Scientist: A loop tryptophan, with an arginine right beside it, marks this site on the archaeal UPF0235 protein CMB76_03450. Our binder is a 63-residue minibinder.

The target sequence is: MSRHFLGVFVGLASCVQTTLEGDVLLEIEVQPASSRQGIVGFNEWRNRIQVAVKAEAKKGQANHAVCNVLSKIFSSTVSVVSGHTTRNKKIRVEALSSQQIITILEGYIES

The starting design is: SPFAGMSNKERIKIIAELMNEEEFKEFIKFAEKLSEKKLVKFLIEELEFLVGEKADKAEAKNQ

Folding the sequences together gives this model.
Amino acid sequence: MSRHFLGVFVGLASCVQTTLEGDVLLEIEVQPASSRQGIVGFNEWRNRIQVAVKAEAKKGQANHAVCNVLSKIFSSTVSVVSGHTTRNKKIRVEALSSQQIITILEGYIES
Amino acid sequence: SPFAGMSNKERIKIIAELMNEEEFKEFIKFAEKLSEKKLVKFLIEELEFLVGEKADKAEAKNQ
């Protein structure tokens, strides 16, 4: 495993948390009004998953698009927990463990 | 991206205006570790985030 790949793996663990209630929270940074929709990278400076959506950051449109995109990727219910009006958001993912989420994310972040 | 045509010096100057002094010092420490190719991508993405956050906050106040 290369040093670069290992560093990204450690960073991914830092953006995924399990709550005391057993929910899994994911830290993301949204890129609205994008030509792409999906997980597009990882911000090593801010330790957030970069998620691009075509929707604009108005009237909850970006929040709906983020949840739709991520629910398809994780095959699970996804909701916004905090950051409803900011690009930095905390996302709740149901029915998956933190390790399962990290494994899925690795598939999107590795070039 | 409107930031793709800039030099890195100009990108950093704008970022410095959008960060507090403590955050900017840590940002520069991080940026100095990057290869030239990664630095260009990183600066453009950070500019888009900071400018976008400011624009989003202004829009939220008007609603």

How do the two meet?

Colleague: All the structures and outcomes here are computed predictions, and none is an assay result. The binder's Glu26, Phe27 and Phe30 in helix 2 and Phe42 in helix 3 gather around that tryptophan, the target's Trp45. Binder Glu23 and Glu46 form salt bridges with target Arg46, while the later part of helix 3 runs past target Arg87.

Scientist: What happens with Glu23Phe, Phe42Met and Glu45Ser together?

Colleague: That design is predicted to be very damaging. Originally, Glu23 pairs with target Arg46, Phe42 rests on target Trp45, and Glu45 hydrogen-bonds to target Gln50. The variant cannot be placed reliably, so its contacts are unknown and no single substitution takes the blame.

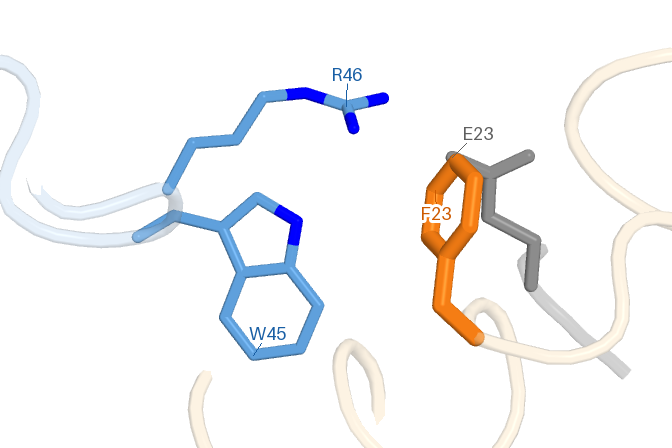
Glu23Phe is shown with target Trp45 and Arg46, with the old side chain gray, the new one orange and target residues blue. Throughout, dashed lines are the polar contacts of just the one model drawn; the description keeps to bonds found in a majority of the models.

Scientist: What about Phe30Tyr, in helix 2?

Colleague: It is predicted to be harmful, so the start remains the running best. Tyrosine adds a hydroxyl, but either ring lies against target Glu44 and Trp45, and the contacts don't explain the loss.

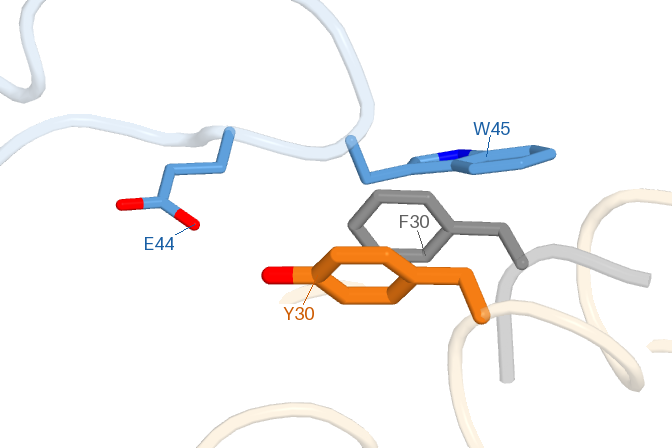
Phe30Tyr appears beside target Glu44 and Trp45.

Scientist: And Glu22Lys in helix 2, with Phe49Leu and Asp56Glu in helix 3?

Colleague: This combination is predicted to be advantageous and becomes the running best. Position 22 makes no lasting target contact either way. Leu49 fits against target Glu29, Arg46 and Arg87, as the larger phenylalanine does. Glu56 keeps the salt bridge to target Arg87 and, being a carbon longer, also reaches target Ala57. The gain belongs to the group, since all three change at once.

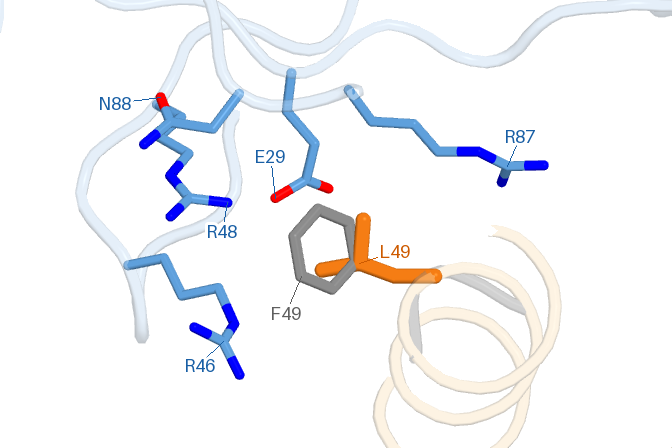
Phe49Leu is drawn among target Glu29, Arg46, Arg48, Arg87 and Asn88.

Scientist: From there, how does Lys38Asn in helix 3 fare?

Colleague: It is predicted to be severely harmful. Lys38 only grazes target His4, and the shorter, neutral asparagine has no persistent partner on the target. Lysine's reach or charge may matter, though so faint a contact hardly accounts for so large a drop.

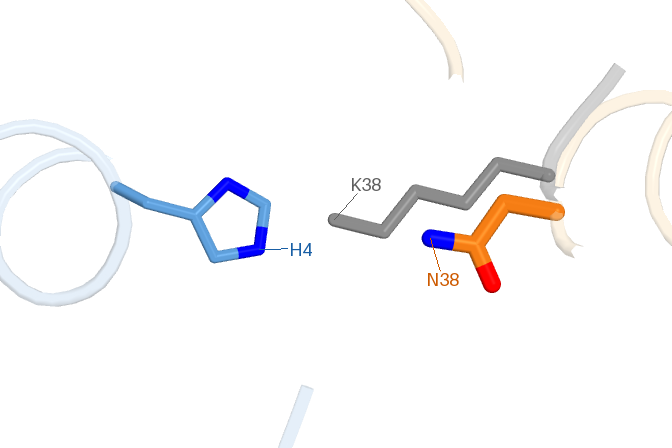
Lys38Asn is shown with target His4.

Scientist: What does Glu48Ile do, further along that helix?

Colleague: The predicted effect is very damaging. The hydrogen bond from this position's backbone to target Arg87 survives, but packing around target Trp45 rearranges: binder Met19, Glu23 and Glu46 come into contact and Glu26 drops away. Perhaps losing an acid near the arginine, or adding a branched side chain, changes how the helix sits.

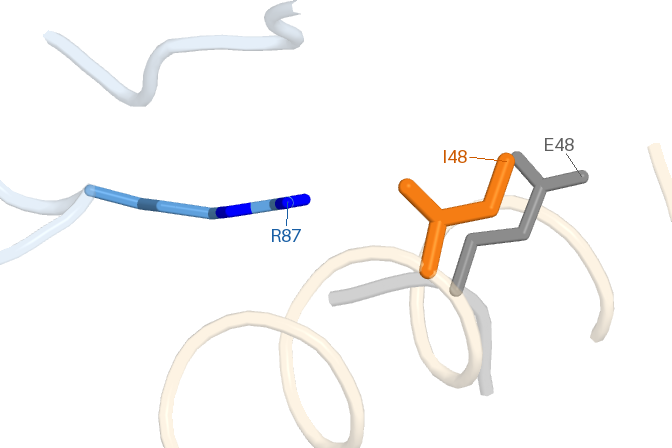
Glu48Ile appears next to target Arg87.

Scientist: Suppose a design combines Phe27Val, Glu45Arg and Glu53Leu?

Colleague: That is predicted to be harmful. Val27 still meets target Trp45. Arg45 keeps the hydrogen bond to target Gln50 and adds packing and a backbone hydrogen bond at target Val40, but brings positive charge near target Arg36. Leu53 only skims target Thr86, Arg87 and Asn88, whereas Glu53 leans on Arg87. Binder Glu56 trades target Ala57 for new contacts with Thr86 and Arg87, and binder Glu23 loses its salt bridge. The added contacts apparently fail to cover the costs.

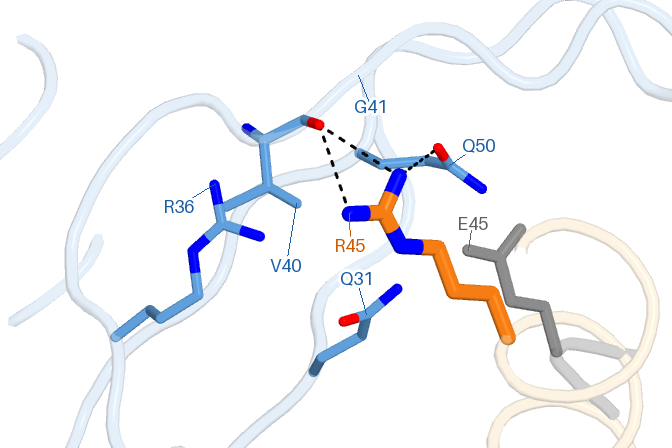
Glu45Arg is drawn with target Gln31, Arg36, Val40, Gly41 and Gln50.

Scientist: How about the loop substitution Met19Phe, with Glu46Gly and Leu49Ile?

Colleague: Together they are predicted to be highly damaging, and no trustworthy bound arrangement emerges. In the running best, all three positions meet target Arg46: Met19 faintly, Glu46 by a salt bridge and Leu49 by packing. Glycine removes that charge and tends to loosen helices, a plausible cause that this design doesn't isolate.

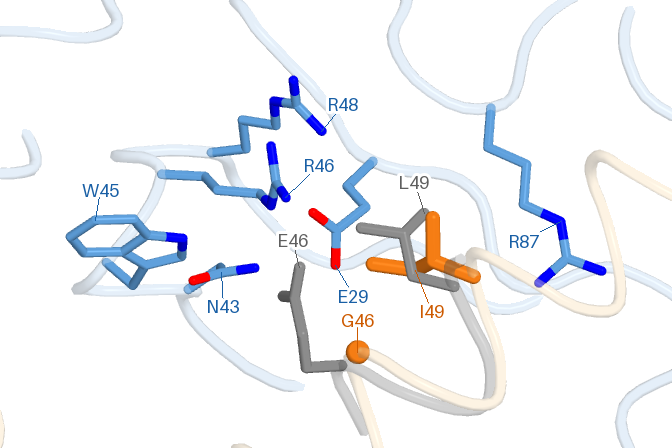
Leu49Ile and Glu46Gly are overlaid on the earlier design's pose, with target Glu29, Asn43, Trp45, Arg46, Arg48 and Arg87.

Scientist: What comes of Phe42Leu, in helix 3?

Colleague: It is predicted to be helpful, and it joins the running best. Both side chains press against target Trp45, so the contacts alone don't show why. Leucine stays hydrophobic with less bulk and favors helices, which may let it settle better beside the tryptophan ring.

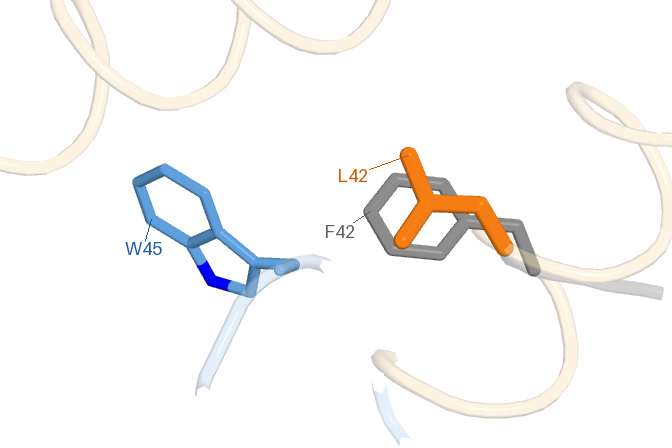
Phe42Leu is shown against target Trp45.

Scientist: And Leu49His on that background?

Colleague: That substitution is predicted to be very harmful. Leucine spans target Glu29, Arg46 and Arg87, while histidine keeps only Arg46, even though it adds a hydrogen bond there. Binder Glu53 and Glu56 also let go of target Arg87, and Glu56 leaves target Ala57. A nonpolar side chain here seems to help seat this stretch of helix 3.

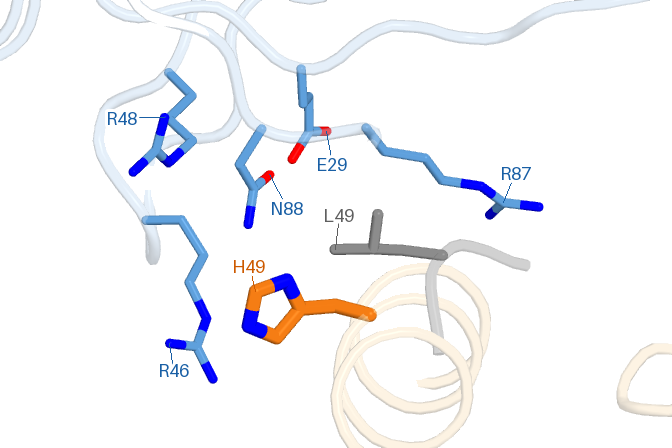
Leu49His appears among target Glu29, Arg46, Arg48, Arg87 and Asn88.

Scientist: What about Gly52Ser, a turn further on?

Colleague: It is predicted to be strongly damaging. Glycine just brushes target Arg87, whereas serine presses on it. Binder Glu48 gains a salt bridge to that arginine, but Glu53 loses its contact there. Binder Leu49 leaves target Arg46, Glu56 moves from target Ala57 to Thr86, and Glu45 nears the like-charged target Glu29. Even a small side chain may crowd this spot.

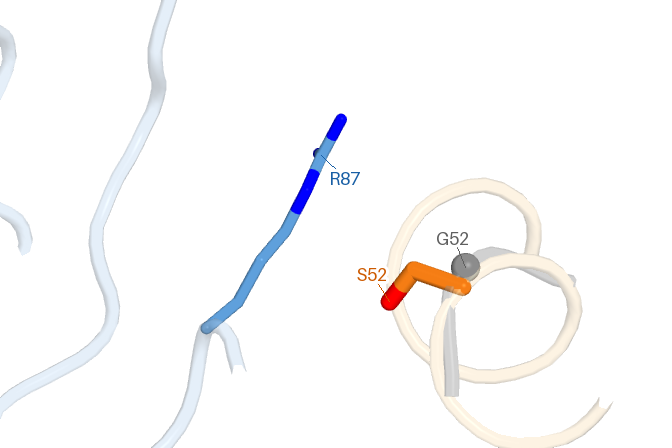
Gly52Ser is shown with target Arg87, the old binder overlaid on the new pose.

Scientist: How do Phe27Val, Lys38Tyr and Glu53Lys do together?

Colleague: The design is predicted to be severely damaging, with no dependable placement on the target. In the running best, Phe27 contacts target Trp45, Lys38 now packs against and hydrogen-bonds to target His4, and Glu53 lies on target Arg87. Lys53 might repel that arginine, but the three effects can't be separated.

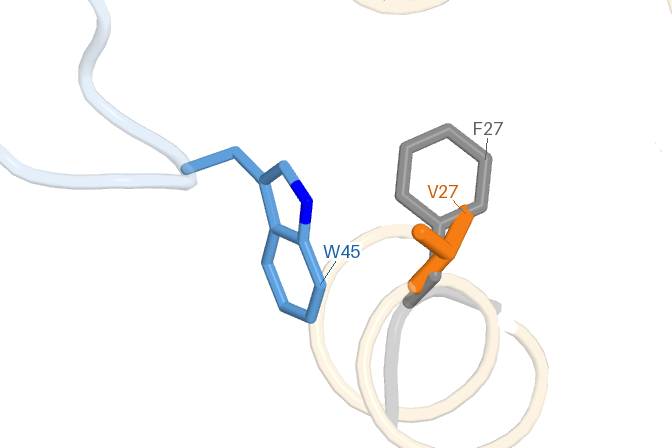
Phe27Val is overlaid on the earlier design's pose beside target Trp45.

Scientist: What happens with Glu53Tyr alone?

Colleague: It is predicted to be highly harmful. Tyrosine lies against target Thr86 instead of Arg87, and the binder shifts on the target. A flexible acid probably suits the arginine's surroundings better than a bulky ring does.

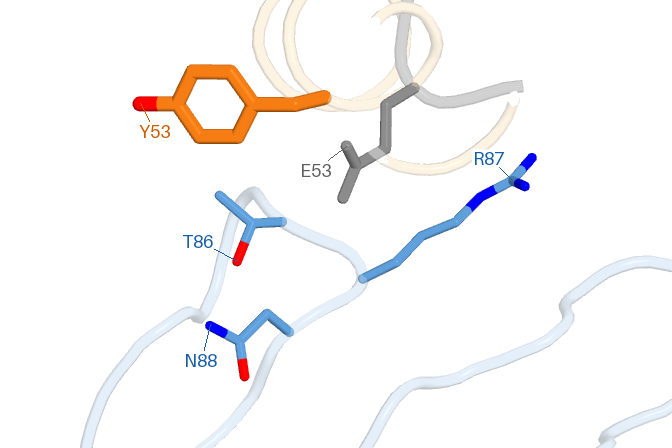
Glu53Tyr is drawn with target Thr86, Arg87 and Asn88.

Scientist: And Glu45Gln, also in helix 3?

Colleague: That is predicted to be tolerated, with no real change, so the running best keeps glutamate. Both residues hydrogen-bond to target Gln50, which suggests that the negative charge is dispensable when shape and polarity are preserved.

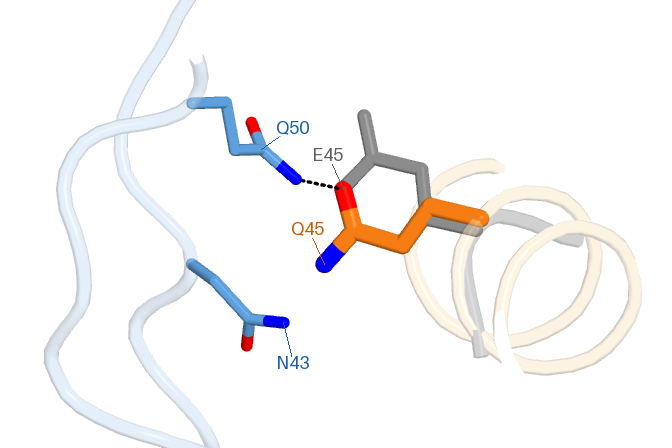
Glu45Gln appears with target Asn43 and Gln50.

Scientist: What does Leu50Arg do?

Colleague: Its predicted effect is very harmful. Leu50 sits at the fringe of target Arg46, and an arginine there brings two positive charges together. Binder Glu23 loses its salbridge-forming contact with Arg46, although Glu53 gains a hydrogen bond to the backbone of target Arg87. Repulsion is the likely problem.

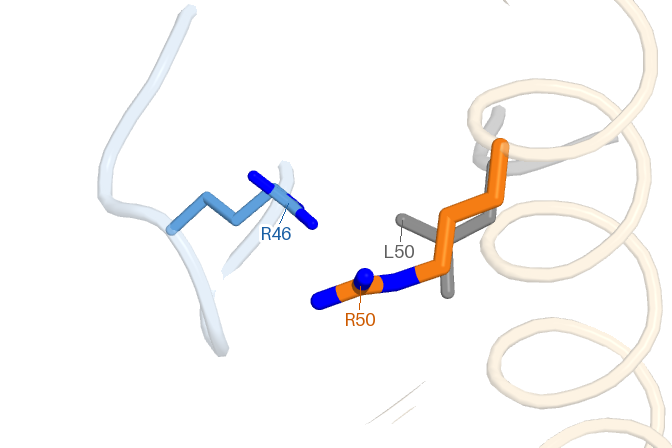
Leu50Arg is shown beside target Arg46.

Scientist: How does Phe30Tyr fare on the current running best?

Colleague: Here it is predicted to be harmless, though it offers no gain and isn't kept. Tyr30 holds on to target Trp45 but not Glu44, and binder Glu26 also slips off Trp45. Since the same substitution is unfavorable in the starting design, its cost seems to depend on the surrounding sequence, in a way the contacts don't reveal.

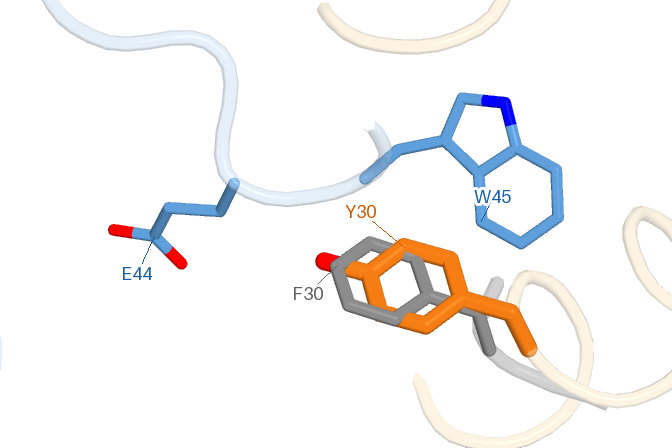
Phe30Tyr is drawn with target Glu44 and Trp45.

Scientist: What if Phe30Tyr comes with Gly52Glu and Glu59Lys?

Colleague: That design is predicted to be very damaging. Tyr30 again keeps only target Trp45, and position 59 has no stable target contact before or after. Glu52 lies against target Arg87 and hydrogen-bonds to its backbone, while binder Leu49, Glu53 and Glu56 lose their packing on target Arg46, Arg87 and Ala57, respectively. Gly52Ser causes those same losses, which points toward position 52.

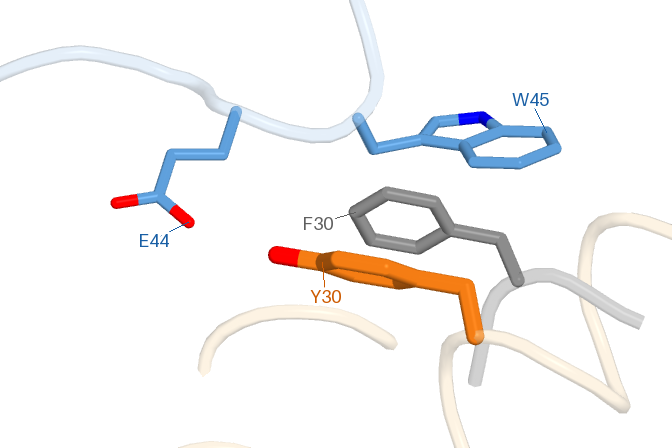
Phe30Tyr from this combination appears beside target Glu44 and Trp45.

Scientist: And Glu56Asp, restoring the starting residue?

Colleague: It is predicted to be tolerated, roughly level with the running best, which retains Glu56. Aspartate keeps the salt bridge to target Arg87 but no longer reaches target Ala57. That extra packing therefore seems to matter little in this background.

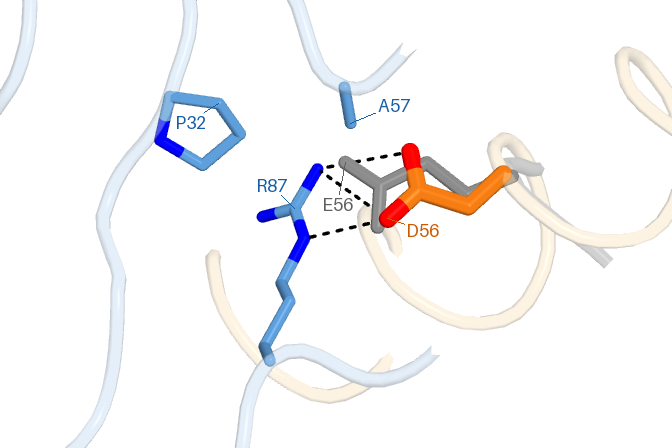
Glu56Asp is shown with target Pro32, Ala57 and Arg87.

Scientist: Which design is best overall?

Colleague: The one carrying Glu22Lys, Phe42Leu, Phe49Leu and Asp56Glu, a set predicted to be highly advantageous compared with the start.

Its sequence is: SPFAGMSNKERIKIIAELMNEKEFKEFIKFAEKLSEKKLVKLLIEELELLVGEKAEKAEAKNQ

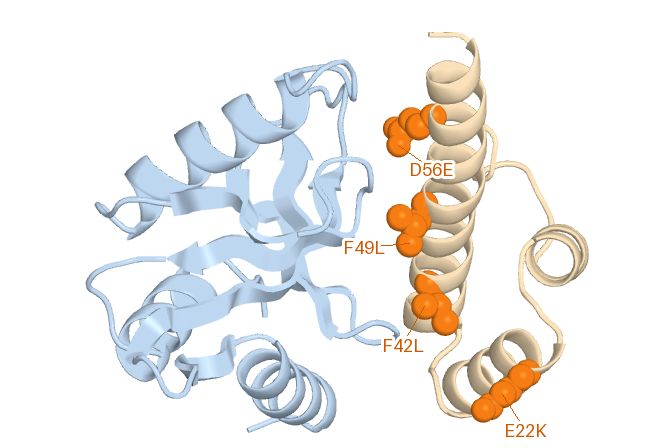
The final complex shows the target in pale blue and the binder in pale orange, with side chains that differ from the start as orange spheres.

Scientist: So what does this target want from a binder?

Colleague: The predictions favor a largely hydrophobic cradle for target Trp45, built from binder Phe27, Phe30 and Leu42 with Glu26 alongside. Leucine does better than phenylalanine at 42. They also favor acids around the target's arginines: binder Glu23 and Glu46 for Arg46, and Glu53 plus either acid at 56 for Arg87. Between those arginines, nonpolar Leu49 packs against both. Binder position 45 takes glutamate or glutamine to hydrogen-bond with target Gln50, and Lys38 is preferred near target His4.

On the binder, the predictions argue against positive charge at 50, histidine at 49, isoleucine in place of Glu48, tyrosine at 53, and adding a side chain at Gly52. Several unfavorable designs gain hydrogen bonds or salt bridges, so the predictions favor preserving the fit around target Trp45, Arg46 and Arg87 over adding contacts that disturb it.